# Design review: a nanobody against a Desulfovibrio phosphohydrolase

The surface that this nanobody covered on the Desulfovibrio phosphohydrolase was mostly helical, with loops at its edge. An acidic stretch lay beside a patch of aromatic and aliphatic side chains, which was bordered by arginines and a lysine. Every structure and every effect on binding described here was computed with a predictive model, and none was measured.

Target sequence: MKCTSRSDSSTAGTSRPLADLPRLPGLGRQANTVPGDEACFALWDKYDMLPNIRRHSLLVAHIATSLAARAADLGFGVNVDEVRAGGLLHDIAKTYCVRHGGSHAQVGAAWTVAETGNYAIAQGVMMHVWWPWPLPEGSSICALPFFVMYADKRVRHDACVSLEERYDDLLGRYGHSEAAREGIYAAFRQGKNIESALSAQLGWTLYEDSFDCGRLVP

Starting nanobody sequence: EVQLVESGGGVVQPGRSLRLSCAASGFTLKHHLIHWVRQAPGKGLEWIGNIFFEDYTKYNPSLKSLVTISRDDSTNTLYLQMNSLRAEDTAIYYCARGIGSGRRLNFKYWGKGTLVTVSS

Predicted starting complex, target first:
């Protein structure tokens, strides 16, 4: 379900040009802390993340960091450390929500704000499952939410896979009705659109790349 | 119950074209990622390409200009069109379904294959 709240009433429009992505309210309290790997691992321990989710999150962070580093090398205004933290923390609430229900994206975003005060990372965590707005054009696609979301779609459990392989698995597991298949297809199309846009901006044929993930997970 | 049956192989002259078929039963092709794979004599398996819903296709870059994968949903049949055939295209051709465990060629369901021999 799309959020239709108008926090940006002056535009009234649904699309945002270039670097003006929707932002979470409350930015006046933003501490802007960027946790390093050790701090993120301590949070994994604090929130009792299961080992398979940790391995998954390491691969997601690896891919997202690789994309962010390339974007930074090309001169895009990307904080690589923030992107890495976003990858490491994107499923921070997954163990909790598997056990108790709820949206791991929403709970994870709340925990990320509580632990770091960093609303840019929290927005990436909140929106990593589905981006409910039109995708930004041009270099604005080279941003934390899309690096993390794309990386997450390229990792099935703890292995790097193509988007096609990822979504074929989801169809097999959850695609038993037309409505469920339509939702999975929509997410796949969004992933492919992000892949195409990132590939163009980064000068990198992403669908062919394994990101050397075999070396990172035994 | 899930079955994949390839057909259309045979002896063909170099430079000609050939279309292989893969008849699927026990599942609906269009809802799954389906692959073509080949194995030349004395060589390992070589991935040719795949097709997914809405005809999203990918190809092995070395074969991209020579092959086309398509699907007929009304007959639940997958096709591999091969053009400008060469002696090195001599192989057993398989269709396959499923996701390998980190290796693209470790699929769950395979057909028995169809032999293509490119020879004058």

Numbering is sequential along each chain and follows no antibody scheme. The binder has 120 residues, and every residue named with a higher number belongs to the target.

In the starting model, the binder's CDR2 loop laid Phe52, Phe53 and Tyr56 around target Phe188, with Phe52 also reaching Glu164, Tyr167, Asp168 and Leu171. Binder Glu54 formed a salt bridge with target Arg189, and Leu33 of CDR1 rested on the acidic stretch. Each design was made from the best one so far, called the parent, and compared with it.

## 1. Glycine in place of Ser101

Ser101, in the binder's CDR3, had no steady contact with the target. Set against the parent, the glycine variant was predicted to be an equivalent binder. Glycine made no lasting contact either, which suggests that the serine hydroxyl had contributed little. The starting design remained the parent.

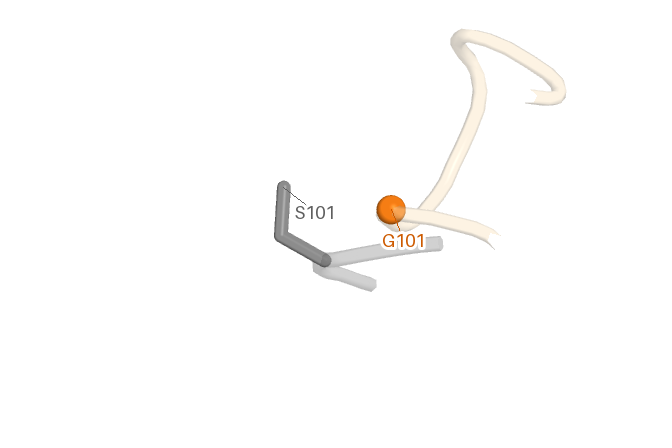
Glycine in place of binder Ser101, with the old side chain gray and the new residue orange; target residues, blue in these close-ups, are too distant to be drawn here. These views use one predicted model apiece and draw its polar contacts as dashes; only those that persist from model to model count as bonds in the text.

## 2. Valine in place of Tyr56, glutamine in place of Arg104

Tyr56 of CDR2 lay against target Phe188 and Lys192, while Arg104 of CDR3 had no consistent partner. In predicted binding, the two substitutions made the design far inferior to the parent, and they were dropped. The model could not place the binder reliably. Valine may have been too short to cover what the ring had covered, but neither substitution was tested alone.

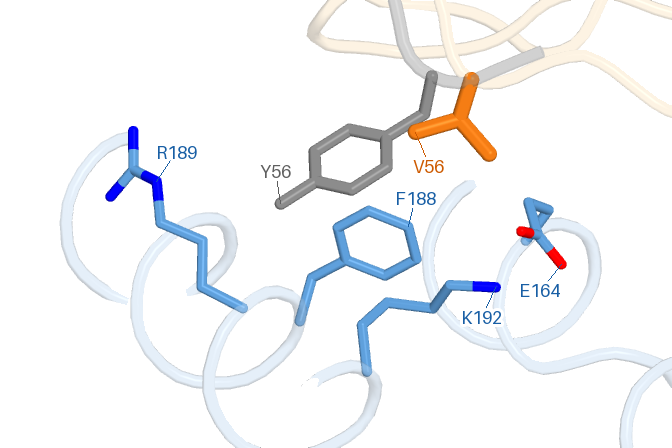
Valine in place of binder Tyr56, with target Glu164, Phe188, Arg189 and Lys192.

## 3. Arginine in place of Gly102

Gly102 of CDR3 made no stable contact with the target. The arginine variant's modelled grip was tighter than before, and it became the parent. Arg102 itself found no steady partner, but target Glu165 gained a backbone hydrogen bond from binder Gly100 and a salt bridge from Arg104. Replacing a flexible glycine may have favored a loop shape that presented these neighbors better.

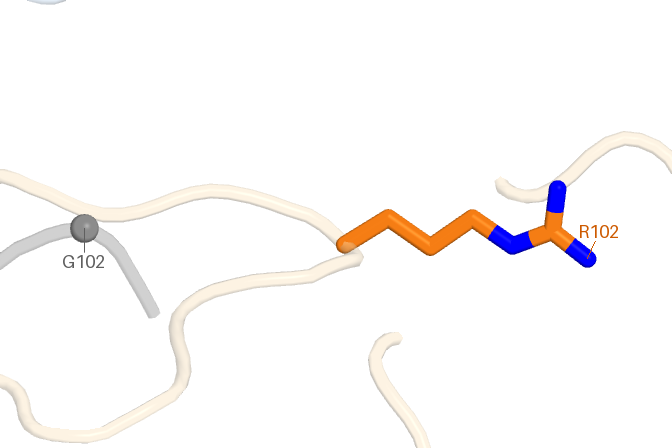
Arginine in place of binder Gly102, with the old binder laid onto the new pose and no target residue near enough to draw.

## 4. Histidine in place of Arg103, serine in place of Arg104

In CDR3, Arg103 grazed target Ser210 and Arg104 formed the salt bridge with Glu165. With both substitutions made, the binder was expected to hold the target about as tightly as the parent, which was retained. Neither new residue kept a steady contact, and binder Phe53 and Ile99 lost some packing. Arg102, however, gained hydrogen bonds to target Glu165 and the backbone of Tyr207, possibly offsetting the losses.

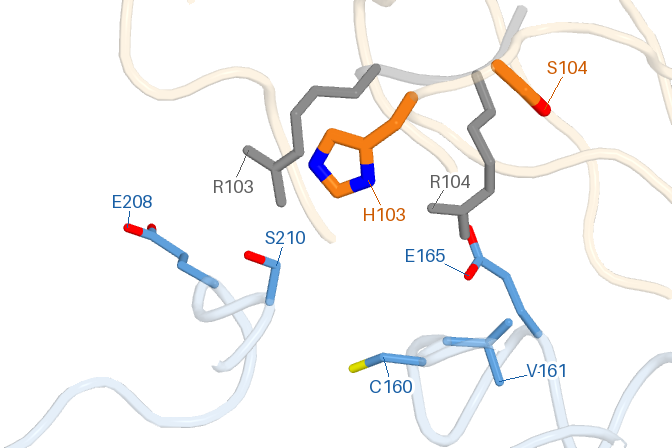
Histidine in place of binder Arg103 and serine in place of Arg104, with target Cys160, Val161, Glu165, Glu208 and Ser210.

## 5. Arginine in place of His31, glycine in place of Ser101

His31 of CDR1 leaned on target Arg181 and hydrogen-bonded to Tyr185, while Ser101 now brushed Glu165. Compared with the parent, this variant was predicted to be a stronger binder, and both substitutions were carried forward.

Arg31 stayed against Arg181 despite their like charges and lost the hydrogen bond, so its own contacts did not explain the gain. Gly101 only skimmed Glu165 and Glu208. Elsewhere, binder Ile99 left target Arg156 and Asp169, Lys58 bonded to the backbone of Leu206, and Pro61 and Arg102 settled against Tyr207. Closer engagement of that target loop was a plausible cause. Gly101 had been neutral alone, but in a different parent, so the credit remained uncertain.

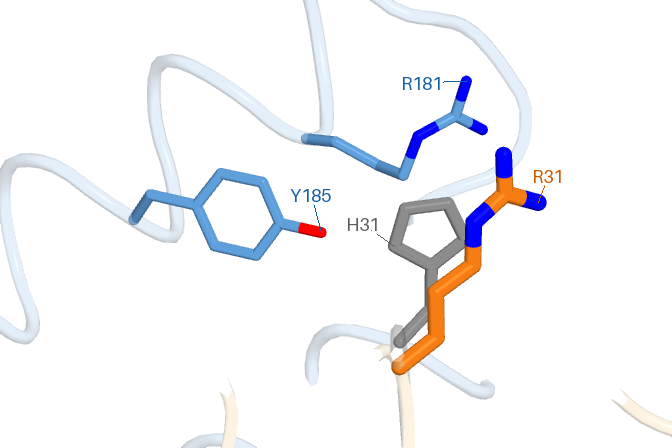
Arginine in place of binder His31, with target Arg181 and Tyr185.

## 6. Serine in place of Lys58

Lys58 of CDR2, though close to the like charge of target Lys192, formed a salt bridge with Glu164, bonded to the Leu206 backbone and lay along Tyr207. For binding, serine made the design inferior to the parent in the prediction, and it was not kept. Ser58 scarcely reached Glu164. Binder Pro61 and Arg102 came off Tyr207, and Arg102 lost a backbone bond to Glu208, although Ile99 regained its earlier contacts. Lysine's length and charge probably helped it hold the target's helix and loop at once.

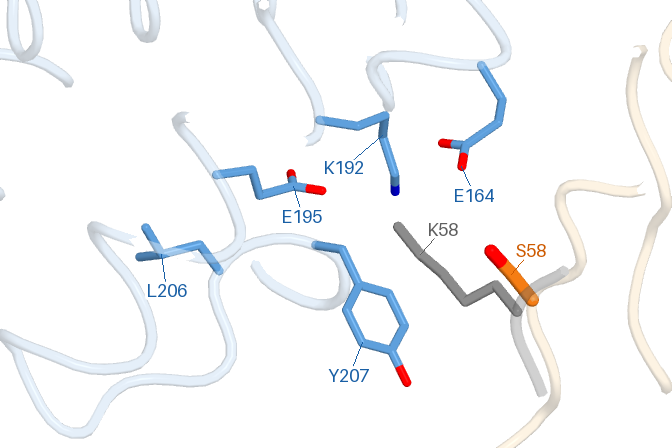
Serine in place of binder Lys58, with target Glu164, Lys192, Glu195, Leu206 and Tyr207.

## 7. Methionine in place of Gly100

Gly100 of CDR3 made a backbone hydrogen bond to target Glu165. The methionine variant's computed grip was far looser than before, so the parent stood. That bond survived, but binder Lys58 lost its salt bridge with Glu164 and moved its hydrogen bond from the backbone of Leu206 to that of Tyr207. Accommodating a side chain at position 100 may have disturbed the binder's seating some distance away.

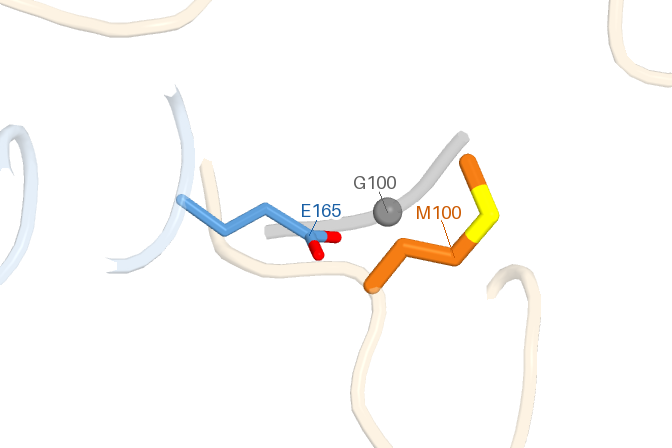
Methionine in place of binder Gly100, with target Glu165.

## 8. Threonine in place of Phe53, leucine in place of Lys58

In CDR2, Phe53 rested on target Tyr185 and Phe188, and Lys58 linked Glu164 with Leu206 and Tyr207. Once both were replaced, the binder was predicted to hold the target far more loosely than the parent, and the design was discarded. No dependable pose emerged. Losing an aromatic contact and a charged anchor together was a likely cause, though their shares could not be separated.

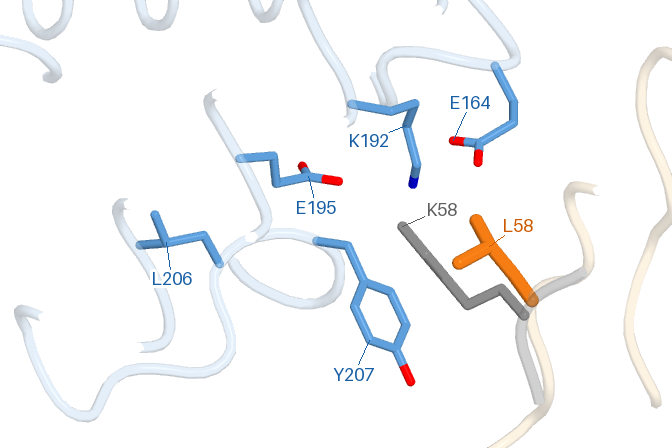
Leucine in place of binder Lys58, with target Glu164, Lys192, Glu195, Leu206 and Tyr207.

## 9. Tyrosine in place of Arg102

In this parent, binder Arg102 lay against target Tyr207, made a backbone hydrogen bond to Glu208 and formed a salt bridge with Asp209. Beside the parent, the tyrosine variant was modelled as a weaker binder and was set aside. Tyr102 preserved the packing and the backbone bond but not the salt bridge, which suggests that positive charge mattered next to this acidic loop.

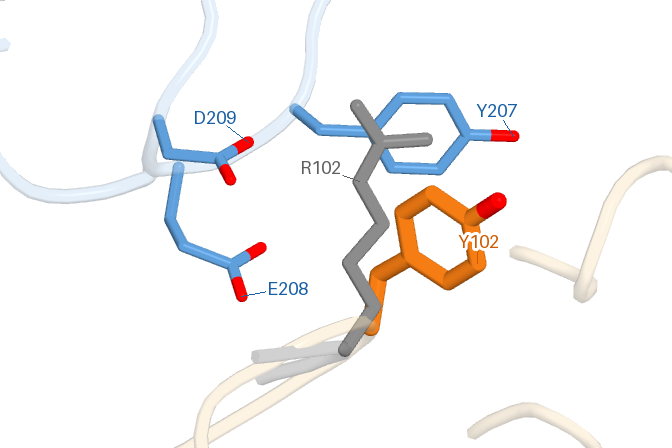
Tyrosine in place of binder Arg102, with target Tyr207, Glu208 and Asp209.

## 10. Tyrosine in place of Arg31, lysine in place of Arg104

Binder Arg31 sat against target Arg181, and Arg104 now only grazed Glu208. In terms of predicted binding, the pair left the design far inferior to the parent, which stayed. The model gave no trustworthy placement. The parent's modest contacts at these positions did not explain so large a loss, particularly as lysine conserved the charge.

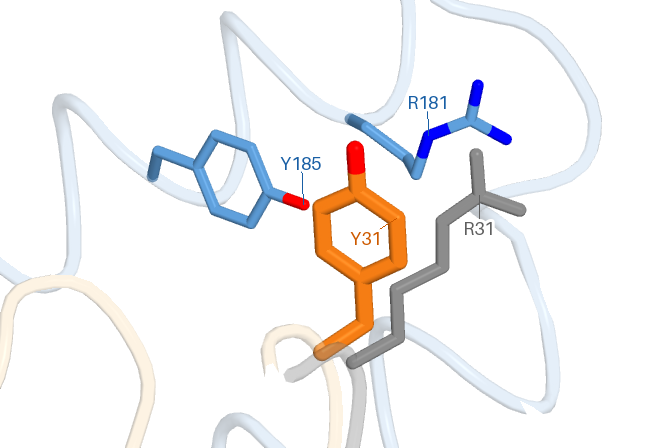
Tyrosine in place of binder Arg31, with target Arg181 and Tyr185.

## 11. Glutamine in place of Arg31, histidine in place of Arg102

Binder Arg31 touched target Arg181, while Arg102 engaged the loop from Tyr207 to Asp209. This variant's predicted hold was much looser than before, and it was not pursued. Gln31 made only glancing contacts, His102 merely brushed Glu165, and binder Lys58 lost its bonds to Glu164 and Leu206. A shorter, mostly neutral histidine probably could not hold the acidic loop, though Gln31 may have contributed too.

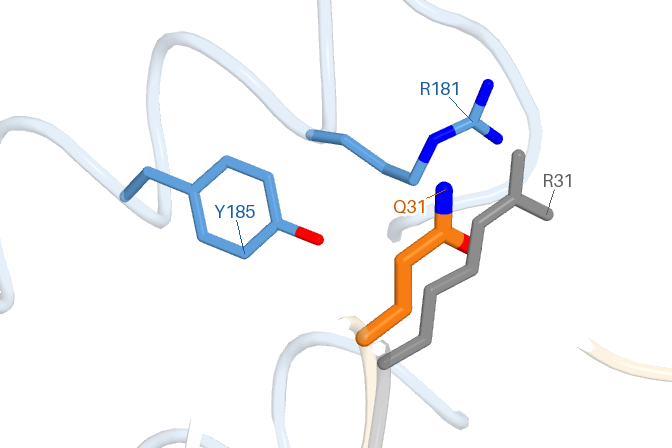
Glutamine in place of binder Arg31, with target Arg181 and Tyr185.

## 12. Tyrosine in place of Phe53, isoleucine in place of Tyr56

Both CDR2 rings touched target Phe188, with Phe53 also on Tyr185 and Tyr56 on Lys192. After these substitutions, the binder was expected to grip far more loosely than the parent, and neither was kept. Tyr53 retained its packing and added a hydrogen bond to Arg189, while Ile56 kept Phe188 but lost Lys192. Binder Lys58 and Arg102 both stopped packing against Tyr207. The added bond apparently could not make up for these losses.

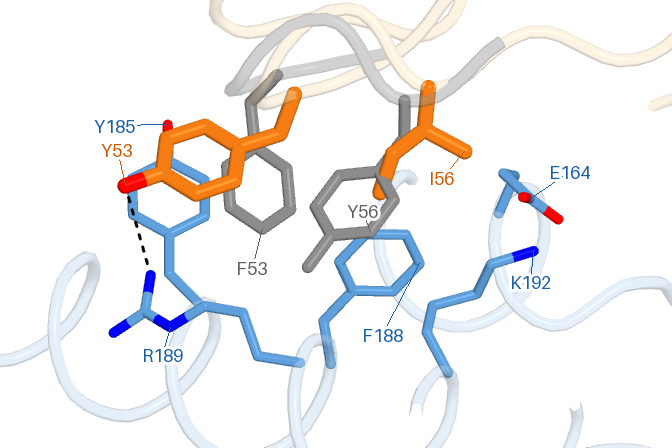
Tyrosine in place of binder Phe53 and isoleucine in place of Tyr56, with target Glu164, Tyr185, Phe188, Arg189 and Lys192.

## 13. Histidine in place of Gly100, glutamate in place of Gly101

Binder Gly100 bonded through its backbone to target Glu165, and Gly101 lightly touched Glu165 and Glu208. Set against the parent, the variant was computed to be a far weaker binder and was dropped. The pose shifted, leaving His100 just touching Glu165 and Glu101 just touching Arg156, and Lys58 again lost Glu164 and Leu206. Added bulk, a negative charge near acidic target residues, or both may have displaced CDR3.

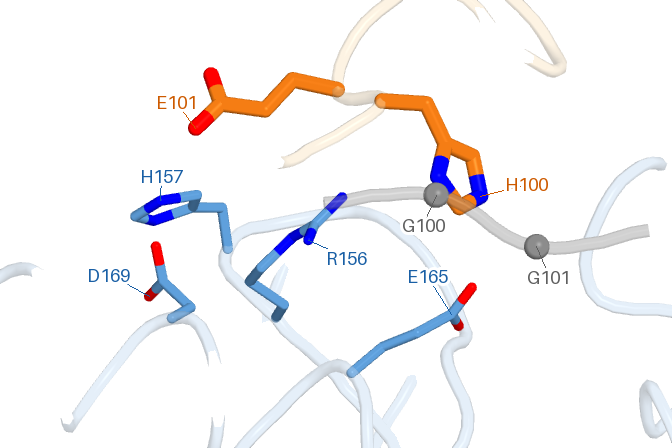
Histidine in place of binder Gly100 and glutamate in place of Gly101, with the old binder laid onto the new pose beside target Arg156, His157, Glu165 and Asp169.

## 14. Leucine in place of Arg31, valine in place of Leu33

In CDR1, Arg31 met target Arg181, while Leu33 lay across Glu164, Glu165 and Asp168 and made a backbone hydrogen bond to Asp168. For modelled binding, these substitutions made the design far inferior, and the parent was unchanged. No reliable complex was obtained. Valine, shorter and branched near the backbone, may have fitted leucine's site poorly, but its effect was not isolated.

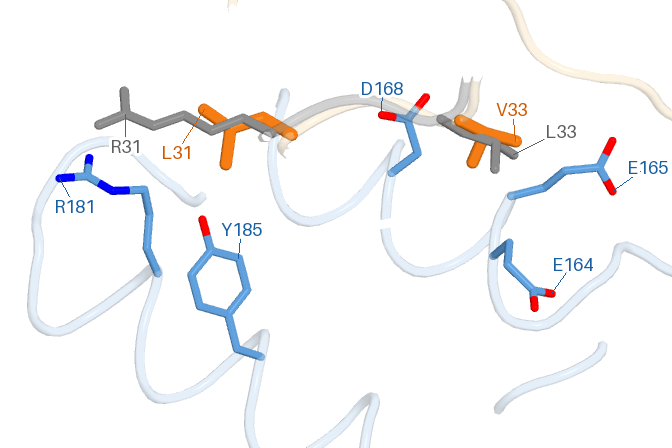
Leucine in place of binder Arg31 and valine in place of Leu33, with target Glu164, Glu165, Asp168, Arg181 and Tyr185.

## 15. Proline in place of Arg31, lysine in place of His32

Arg31 lay against target Arg181, and its CDR1 neighbor His32 skimmed Asp168. The variant's predicted grip was about as tight as before, so the parent was kept. Pro31 lightly touched Asp168, Leu171 and Tyr185, Lys32 grazed Asp168, and binder Arg104 gained a hydrogen bond to the backbone of target Cys160. Arginine therefore seemed dispensable at position 31, at least with a lysine next door.

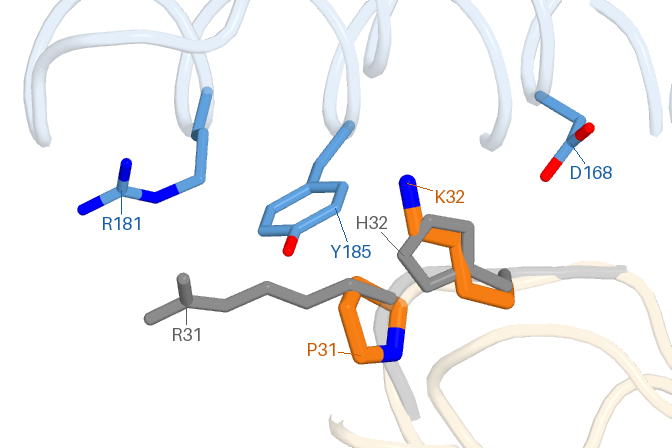
Proline in place of binder Arg31 and lysine in place of His32, with target Asp168, Arg181 and Tyr185.

## 16. Tyrosine in place of Phe53, isoleucine in place of Arg104

Binder Phe53 sat on target Tyr185 and Phe188, and Arg104 had a marginal contact with Glu208. With both replaced, the binder was predicted to hold on far more loosely than the parent, and the design was discarded. Its position on the target was uncertain. Both designs containing Tyr53 fared badly, hinting that the hydroxyl was unwelcome, but each carried a second substitution.

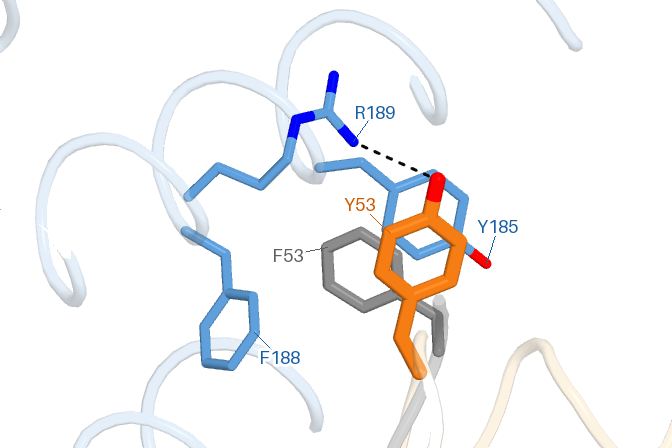
Tyrosine in place of binder Phe53, with target Tyr185, Phe188 and Arg189.

## 17. Serine in place of Arg102

Binder Arg102 spanned target Tyr207, Glu208 and Asp209. Relative to the parent, the serine variant was predicted to be a far weaker binder and was not kept. The pose moved, Ser102 only brushed Glu165, and binder Lys58 lost its bonds to Glu164 and Leu206. Tyrosine had preserved the packing here and cost less, so arginine probably supplied useful reach as well as charge.

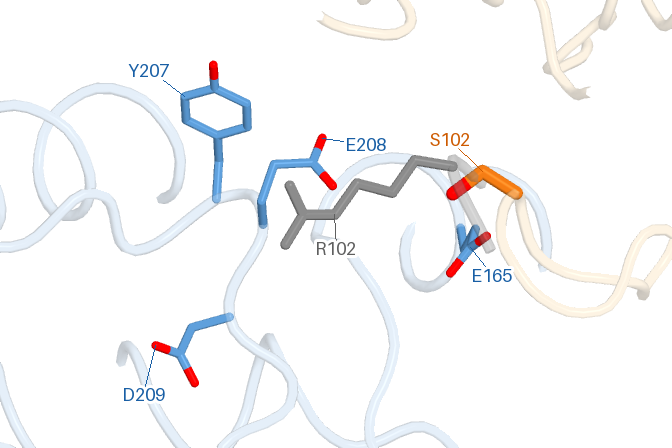
Serine in place of binder Arg102, with target Glu165, Tyr207, Glu208 and Asp209.

## 18. Methionine in place of Ile34, proline in place of Ile99

Ile34 of CDR1 had no regular target contact, and Ile99 of CDR3 rested on Glu165. In predicted binding, the pair made the design superior to the parent, and both were adopted. Met34 likewise made no steady contact, Pro99 stayed on Glu165, and binder Lys58 gained a salt bridge with target Glu195. Proline may have stiffened CDR3, or methionine may have adjusted the binder's internal packing; neither was tested alone.

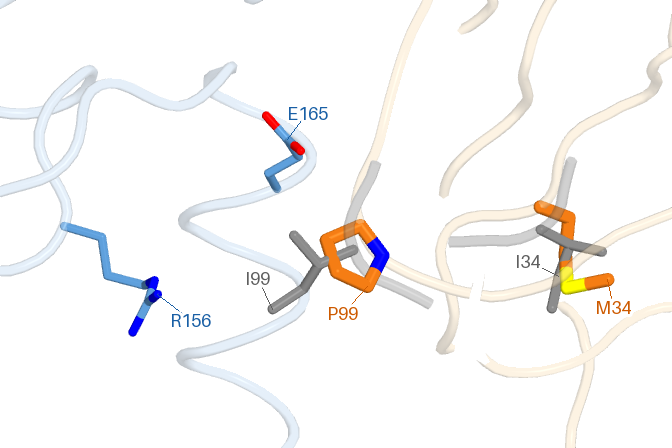
Methionine in place of binder Ile34 and proline in place of Ile99, with target Arg156 and Glu165.

## The final design

Design 18 was the best overall, with a confidently modelled interface and far better predicted binding than the start. It carried Arg31, Met34, Pro99, Gly101 and Arg102.

Final sequence: EVQLVESGGGVVQPGRSLRLSCAASGFTLKRHLMHWVRQAPGKGLEWIGNIFFEDYTKYNPSLKSLVTISRDDSTNTLYLQMNSLRAEDTAIYYCARGPGGRRRLNFKYWGKGTLVTVSS

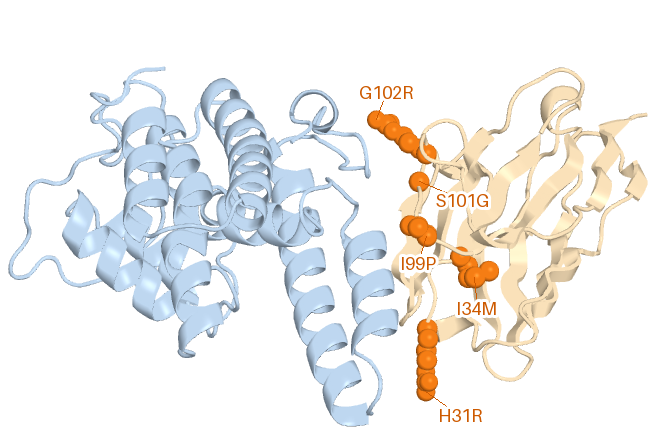
The whole final complex, with the target pale blue, the binder pale orange and the side chains that differ from the start as orange spheres.

## What this target wants from a binder

The predictions favored an aromatic CDR2 around target Phe188, made of binder Phe52, Phe53 and Tyr56, with Glu54 paired to Arg189 and Leu33 covering the acidic helix. Phe52 and Glu54 were never varied. Every design that altered Leu33, Phe53 or Tyr56 fared far worse, although always with a second substitution.

They also favored long, positive side chains facing the target loop from Leu206 to Asp209. Single substitutions supported binder Lys58 and Arg102, and many designs predicted to be weaker had lost the bond between Lys58 and Leu206. In the final model, binder Tyr59 and Pro61 also engaged Tyr207, while Arg103 paired with Asp209 and Arg104 with Glu165, though those two arginines had been replaceable in an earlier parent.

Near target Glu165, the predictions favored a compact run of Pro99, Gly100 and Gly101, with the clearest evidence for glycine at 100. Binder position 31 gave no simple rule. On these predictions, the changes to avoid are bulk at position 100, short or uncharged residues at 58 and 102, and loss of the CDR2 rings.